# A nanobody against an Asgard pyridoxamine 5'-phosphate oxidase domain protein

This site sets aromatic and aliphatic side chains beside exposed strand backbone and a cluster of arginines and lysines. A binder has to cover the greasy surface while finding partners for the polar groups it buries. The target is a pyridoxamine 5'-phosphate oxidase N-terminal domain-containing protein from the Asgard group. Every structure and outcome here is predicted, and nothing is measured.

Target sequence: MKCMKIEDVIDYFKTQPLMYLATIDGDKPKVRPMTLIYHKDTCWFVSIAGRKKIKELEANSFVEFAINPQDREDMSTIRGTGKTILIDDAEIRQDLANAIPWFDGYWESAEDPRFYLYKIDLEKISVQIPVKRDIHIFDLKTGDTEIKSE

Starting nanobody: EVQLVESGGGLVEAGGSLRLSCVASGLEDNDPAMAWFRQVPGQEREFVSHIGWRGRSAYYADSVKGRFTISRDNAKNAMYLQMNELKPDDTAVYYCAADEDGMGYFDNPGAYDFWGQGTQVTVSS

Backbone model:
Amino acid sequence: MKCMKIEDVIDYFKTQPLMYLATIDGDKPKVRPMTLIYHKDTCWFVSIAGRKKIKELEANSFVEFAINPQDREDMSTIRGTGKTILIDDAEIRQDLANAIPWFDGYWESAEDPRFYLYKIDLEKISVQIPVKRDIHIFDLKTGDTEIKSE
Amino acid sequence: EVQLVESGGGLVEAGGSLRLSCVASGLEDNDPAMAWFRQVPGQEREFVSHIGWRGRSAYYADSVKGRFTISRDNAKNAMYLQMNELKPDDTAVYYCAADEDGMGYFDNPGAYDFWGQGTQVTVSS
Repeated sequence: MKCMKIEDVIDYFKTQPLMYLATIDGDKPKVRPMTLIYHKDTCWFVSIAGRKKIKELEANSFVEFAINPQDREDMSTIRGTGKTILIDDAEIRQDLANAIPWFDGYWESAEDPRFYLYKIDLEKISVQIPVKRDIHIFDLKTGDTEIKSE
Repeated sequence: EVQLVESGGGLVEAGGSLRLSCVASGLEDNDPAMAWFRQVPGQEREFVSHIGWRGRSAYYADSVKGRFTISRDNAKNAMYLQMNELKPDDTAVYYCAADEDGMGYFDNPGAYDFWGQGTQVTVSS
């Protein structure tokens, strides 16, 4: 097996995988399944007006997500931590609306007030390496990589 | 308490039609993500169709495209699956699924927290 690099994890994000996204509701954790959207070197997700996560993120923008890659021997649990940013920019909203193949099932246009677009400003990504039982931690703010035994 | 109740299953000859219904109650979100899955004993649940709240599905499974049509009636909190040109390979228990706070990846069973009890569809050759 080749040494795990952050590019290997990024390549997996390009498959737009199922992630379980954790948010905070007061002093309680909440989690739900989401599509991780990888587009233009950035992780995003979308939601619809009235969903519970919207008020949670408004009050506390910190998130963690977990992804469990299927049919991979070189990586297992991927976790990402960071902060969300609600995107109001019309050009970015249109760009993401164009990049999401199932967009038209939910919104008429990028100007639809029910269309919520979030950027994830990632701080750290970790990936578990199943055979070696290592965890590779990539600090996206410093550029440092740490390898820890499970 | 969320409840999803399927109905409309039964025994039908190949080439026939059935219409499945799913009635939802107890949902807090008035526009949940909803889908149909099916399962043959000893196999994992297989995606059939998904519908968004504006009445158009993003996806049908390739095996059912052109034969099955998903629809919903938001006034009745109901979702329907019209199944035409049924084949023996369509024999399965069909499940209604819903999620109130997830988004995207609608063809994966892990995206849904609420499930009905299922309705048996049997297609004889």

Numbering runs sequentially along each chain, without an antibody scheme. Residues belong to the binder unless marked as the target's. Each mutant is made from, and compared with, the working design, the best so far.

## 1. E100D, G102Q

In CDR3, E100 and G102 both hydrogen-bond through their backbones to target R51. This mutant is predicted to bind less strongly, so the starting design stays. It cannot be placed reliably on the target, which leaves the loss unexplained.

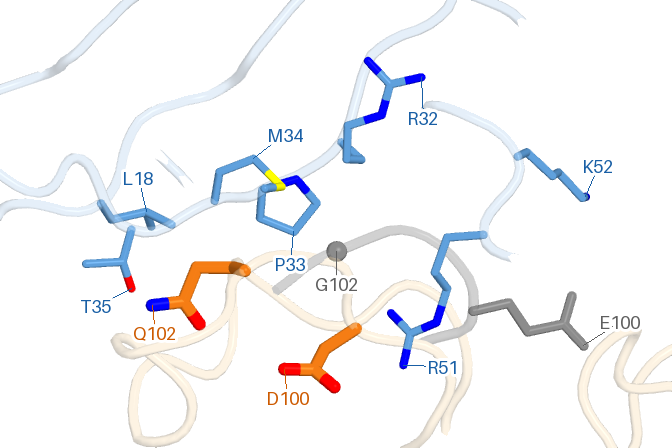
E100D and G102Q overlaid on the earlier pose near target R32, P33 and R51, with old side chains gray, new ones orange and target residues blue. Throughout, dashed lines are the polar contacts of just the one model drawn; the discussion ignores those that don't recur across predictions.

## 2. D29S, Y105N

D29 in CDR1 forms a salt bridge with target R51, and the backbone of Y105 in CDR3 bonds to target T35. Together, the substitutions make the modelled binder stick far more tightly, and both are kept. S29 only grazes target R51. N105 retains the backbone bond, rests on target L18 and adds hydrogen bonds to target T35 and the target Q16 backbone. That network plausibly outweighs the lost bridge.

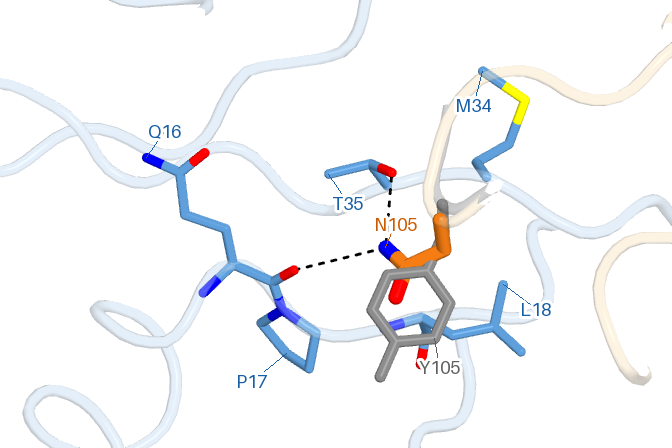
Y105N beside target Q16, L18 and T35.

## 3. R54G, G104T

R54 in CDR2 lies near the like-charged target R114, while G104 in CDR3 brushes target T35 and W102. These swaps are expected to leave a much weaker binder and are dropped. G54 has no steady contact. T104 presses on target L18 and P33 through T35, while N105 loses target L18 and M103 loses target W102. The branched threonine may displace its neighbours.

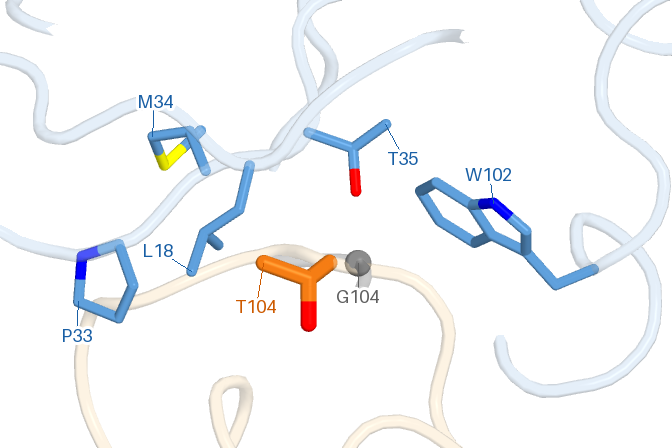
G104T among target L18, P33, M34 and T35.

## 4. R54N, M103P

R54 changes along with CDR3's M103, which lies among hydrophobic side chains and bonds backbone to backbone with target P33 and T35. The prediction is a large affinity loss, and neither is kept. N54 finds no lasting partner. P103 retains most of the packing but loses the backbone bonds, plausibly because proline lacks an amide hydrogen and constrains the loop.

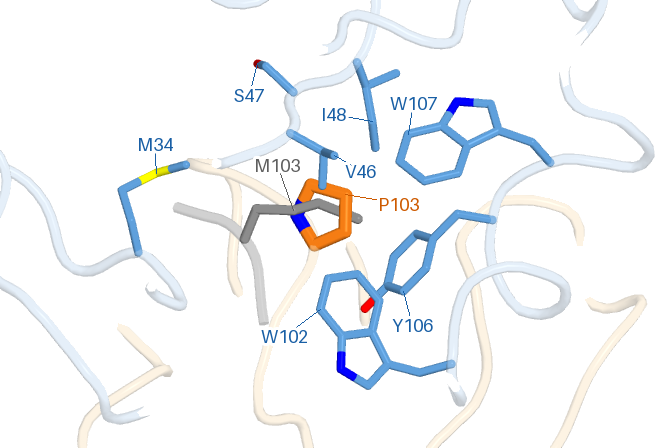
M103P among target V46, I48, W102, Y106 and W107.

## 5. D31E, R54P, F106R

The backbone of CDR1's D31 bonds to target R51, R54 neighbours target R114, and CDR3's F106 leans on target Y106. The mutant is computed to engage far less strongly than the working design, which stands. E31 keeps its bond, P54 skims target R114, and R106 moves to target W102. W53 loses target I48 and Y106, so reduced packing may contribute.

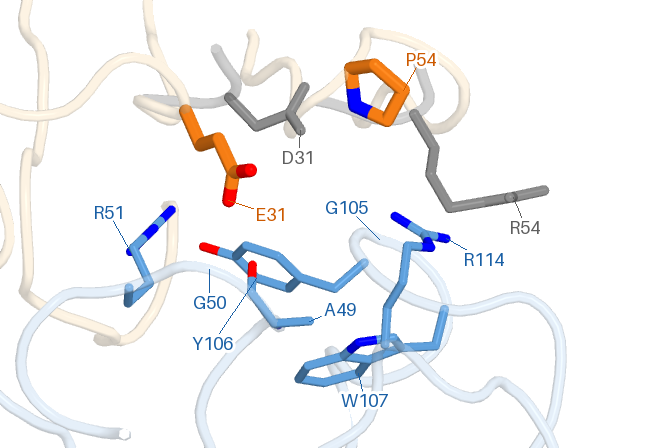
D31E and R54P near target R51, Y106 and R114.

## 6. R54E, R56F, F106I

R54 and F106 start as before, and R56 in CDR2 hardly reaches target D104 and E108. This mutant is expected to bind less strongly and is set aside. E54 pairs with target R114, F56 covers target Y106 through E108, and I106 meets target W102 and Y106. These additions may not repay N105's loss of target L18 and of its side-chain bond to target T35.

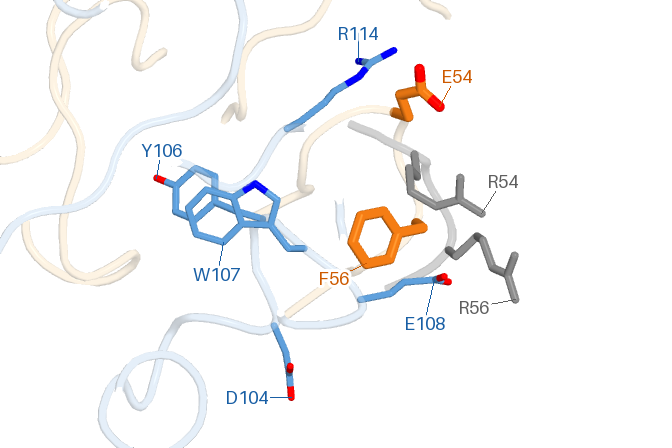
R54E and R56F near target Y106, E108 and R114, with the old binder overlaid on the new pose.

## 7. R54T, N105D

R54 faces target R114, and N105 links target Q16, L18 and T35. Put simply, the pair is predicted to loosen binding greatly, so it is discarded. T54 bonds to the backbone of target D104 and G105, but D105 loses target Q16, and W53 and M103 leave target I48. Aspartate cannot donate a side-chain hydrogen bond as asparagine does, which may matter here.

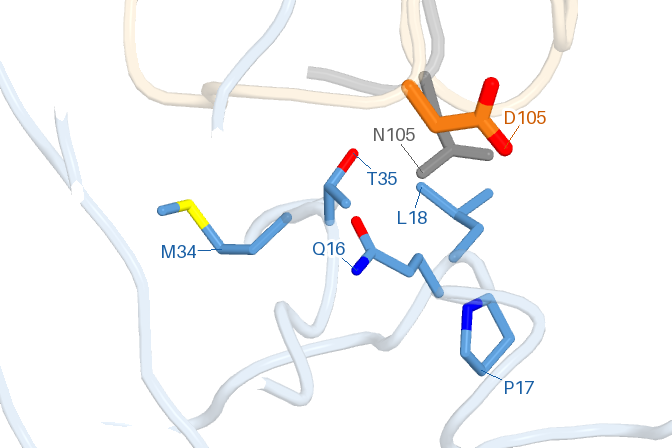
N105D beside target Q16, L18 and T35.

## 8. A33P, F106W, G110A

A33 in CDR1 grazes target R51, F106 rests on target Y106, and the backbone of CDR3's G110 bonds to target Y20. The swaps are expected to leave an about equally good binder, so the working design stands. P33 picks up target Y106, W106 has no stable contact, and A110 loses the bond. Gains and losses may cancel.

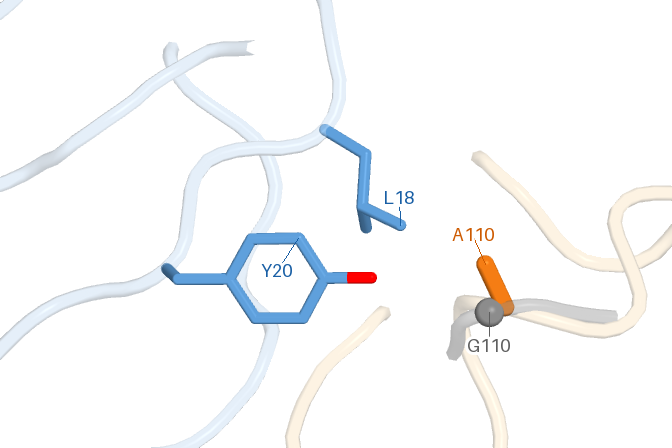
G110A beside target L18 and Y20.

## 9. S29D, G110E

S29 makes only glancing contact with target R51, and G110 holds its backbone bond to target Y20. The prediction is an affinity gain, and both substitutions carry forward. D29 recovers its salt bridge and packs against target R51, while E110 reaches target Y20 with its side chain. Either could supply the gain.

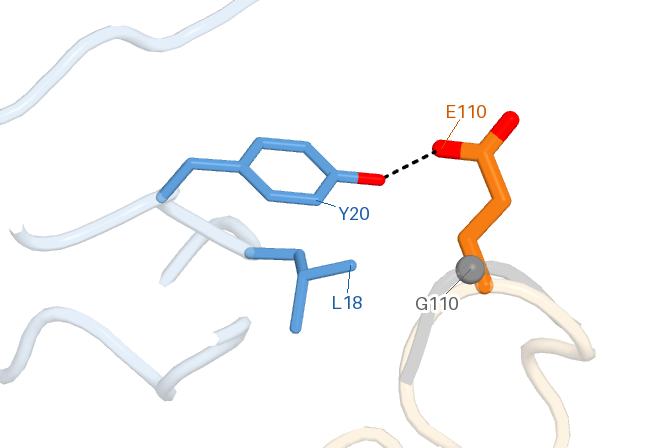
G110E beside target L18 and Y20.

## 10. G52Y, G104S

G52 in CDR2 skims target G105, and G104 lightly contacts target T35, W102 and Y106. The modelled mutant engages far less strongly than the working design and is dropped. Y52 settles on target I48 and Y106, while W53 loses target I48 and a backbone bond to target G105. S104 adds only faint contacts. Both glycines may leave room their neighbours need.

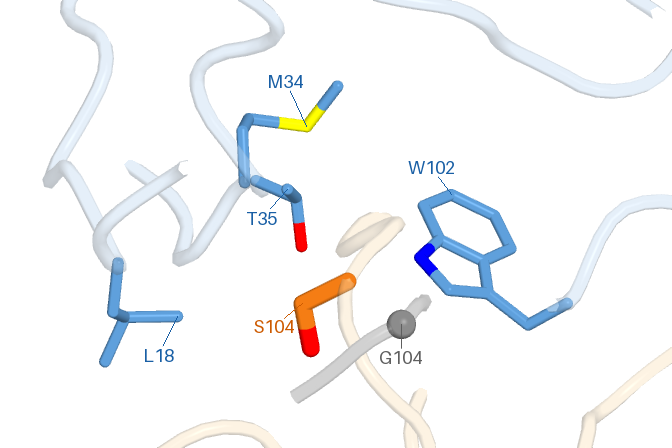
G104S near target L18, M34, T35 and W102.

## 11. D101E, E110A

D101 in CDR3 lies against target R32 and bridges to target K53, while E110 bonds to target Y20. This mutant is predicted to bind about as strongly and is not adopted. E101 preserves the bridge, and A110 gives up the hydrogen bond, which therefore looks dispensable.

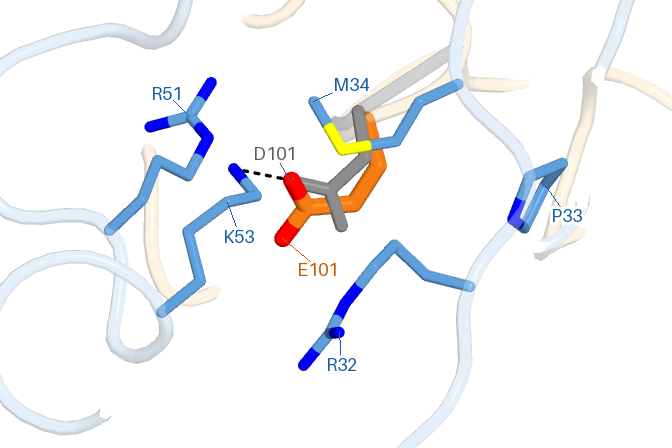
D101E near target R32, R51 and K53.

## 12. G102A, N105T

G102 makes backbone bonds with target P33 and T35, and N105 bonds to target Q16 and T35. The pair makes the modelled binder stick far less tightly and is discarded. A102 touches target P33 but loses both bonds, and T105 keeps target T35 but not Q16. The added methyl may distort the loop, and threonine may lack asparagine's reach.

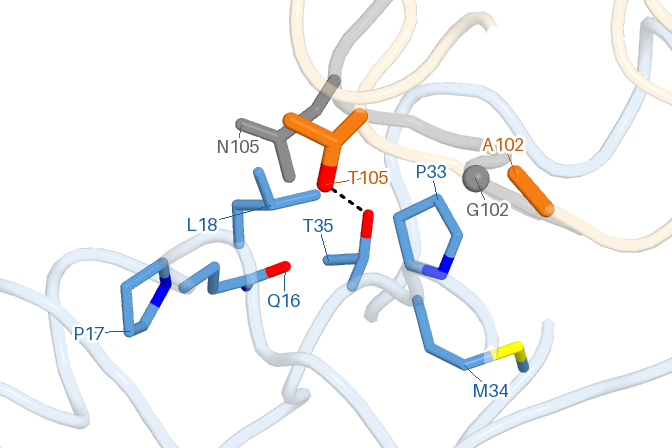
G102A and N105T near target Q16, P33 and T35.

## 13. M103R, N105L

M103 nestles among target V46, I48, W102, Y106 and W107, with N105 bonded as before. These swaps are expected to leave a much weaker binder, and neither stays. R103 abandons that pocket for target P33, and L105 retains only target L18. The chemistry seems mismatched twice, with charge offered to a greasy pocket and hydrocarbon to polar partners.

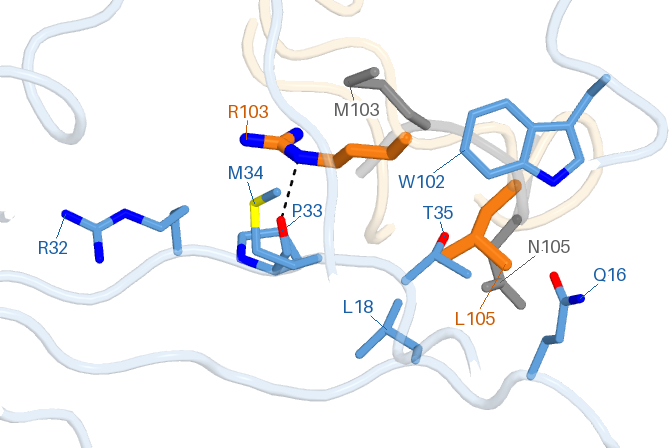
M103R and N105L near target Q16, L18, P33 and W102.

## 14. E100Y, D113E

The E100 backbone bonds to target R51, and D113, late in CDR3, brushes target P33. Predicted affinity is roughly level, so the working design remains. Y100 lies against target R51, and E113 has no persistent contact. New packing may offset the lost bond.

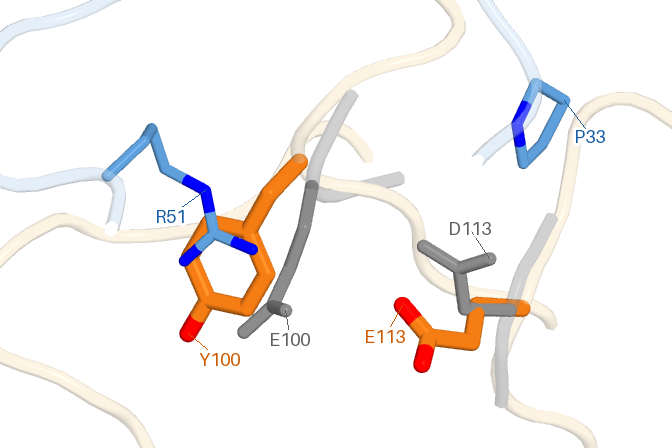
E100Y and D113E near target P33 and R51.

## 15. R54N, E110G, D113R

R54 still neighbours target R114, E110 bonds to target Y20, and D113 grazes target P33. The mutant is computed to engage more strongly than the working design and replaces it. N54 bonds to the target Y106 backbone, and G110 holds target Y20 through its own backbone. R113 bonds to the target V31 backbone and lies along target R32 and P33. Less repulsion at 54 and longer reach at 113 may both help. N54's presence here also points to proline as mutant 4's likelier problem.

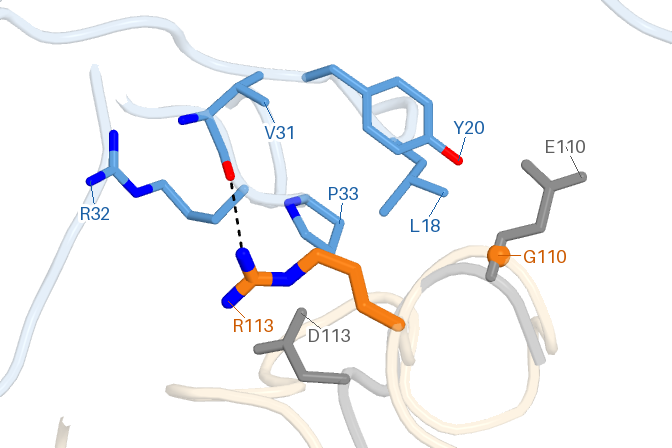
E110G and D113R near target Y20, V31, R32 and P33.

## 16. S57N, E100D, R113Y

S57 in CDR2 bonds to the target G105 backbone, E100 now bridges to target R32 and K53, and R113 spans target V31 through P33. This mutant is predicted to bind less strongly and is dropped. D100 keeps its bridges and adds target R51, but N57 and Y113 both lose their hydrogen bonds to target backbone, a plausible source of the loss.

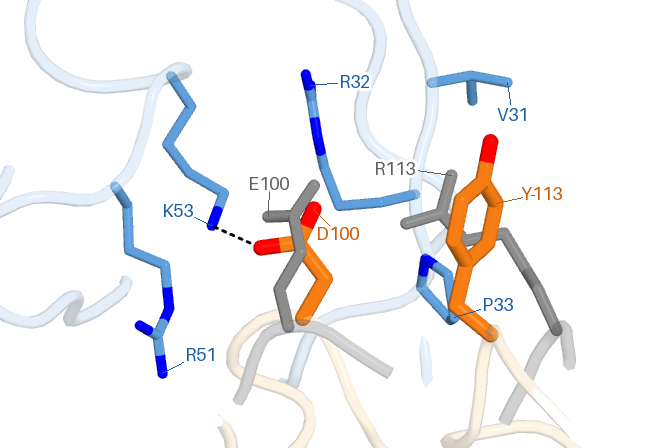
E100D and R113Y near target V31, R32, R51 and K53.

## What this target wants

The best design is mutant 15, predicted to bind far more strongly than the start. Its net substitutions are R54N, Y105N and D113R.

Final sequence: EVQLVESGGGLVEAGGSLRLSCVASGLEDNDPAMAWFRQVPGQEREFVSHIGWNGRSAYYADSVKGRFTISRDNAKNAMYLQMNELKPDDTAVYYCAADEDGMGNFDNPGAYRFWGQGTQVTVSS

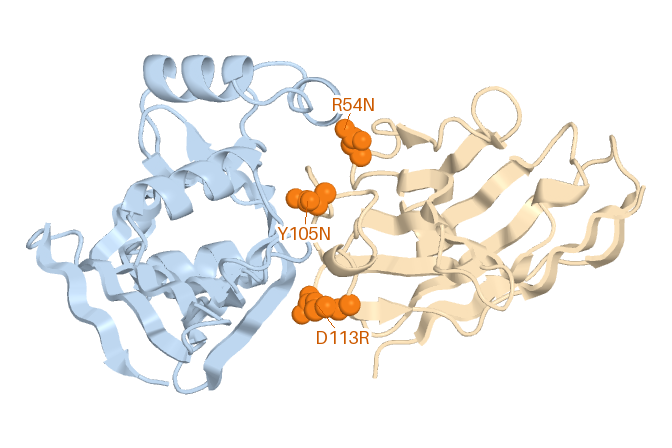
The final complex, with the target pale blue, the binder pale orange and side chains that differ from the start as orange spheres.

The predictions favor an interface centred on CDR3, though no substitution is tested alone. Position 103 suits a flexible hydrophobic residue such as methionine, packed among target V46, I48, W102, Y106 and W107. Position 105 suits asparagine, which bonds to both target Q16 and T35.

Around this core, they favor aromatic W53 against target I48 and Y106, and acidic residues at 28, 29 and 101 near the target's basic cluster. N54, S57 and R113 supply side chains that hydrogen-bond to target backbone. Position 110 appears tolerant.

The predictions argue against proline or arginine at 103, replacing N105, and enlarging the glycines at 52, 102 and 104. Added contacts elsewhere generally fail to compensate when the core is disturbed.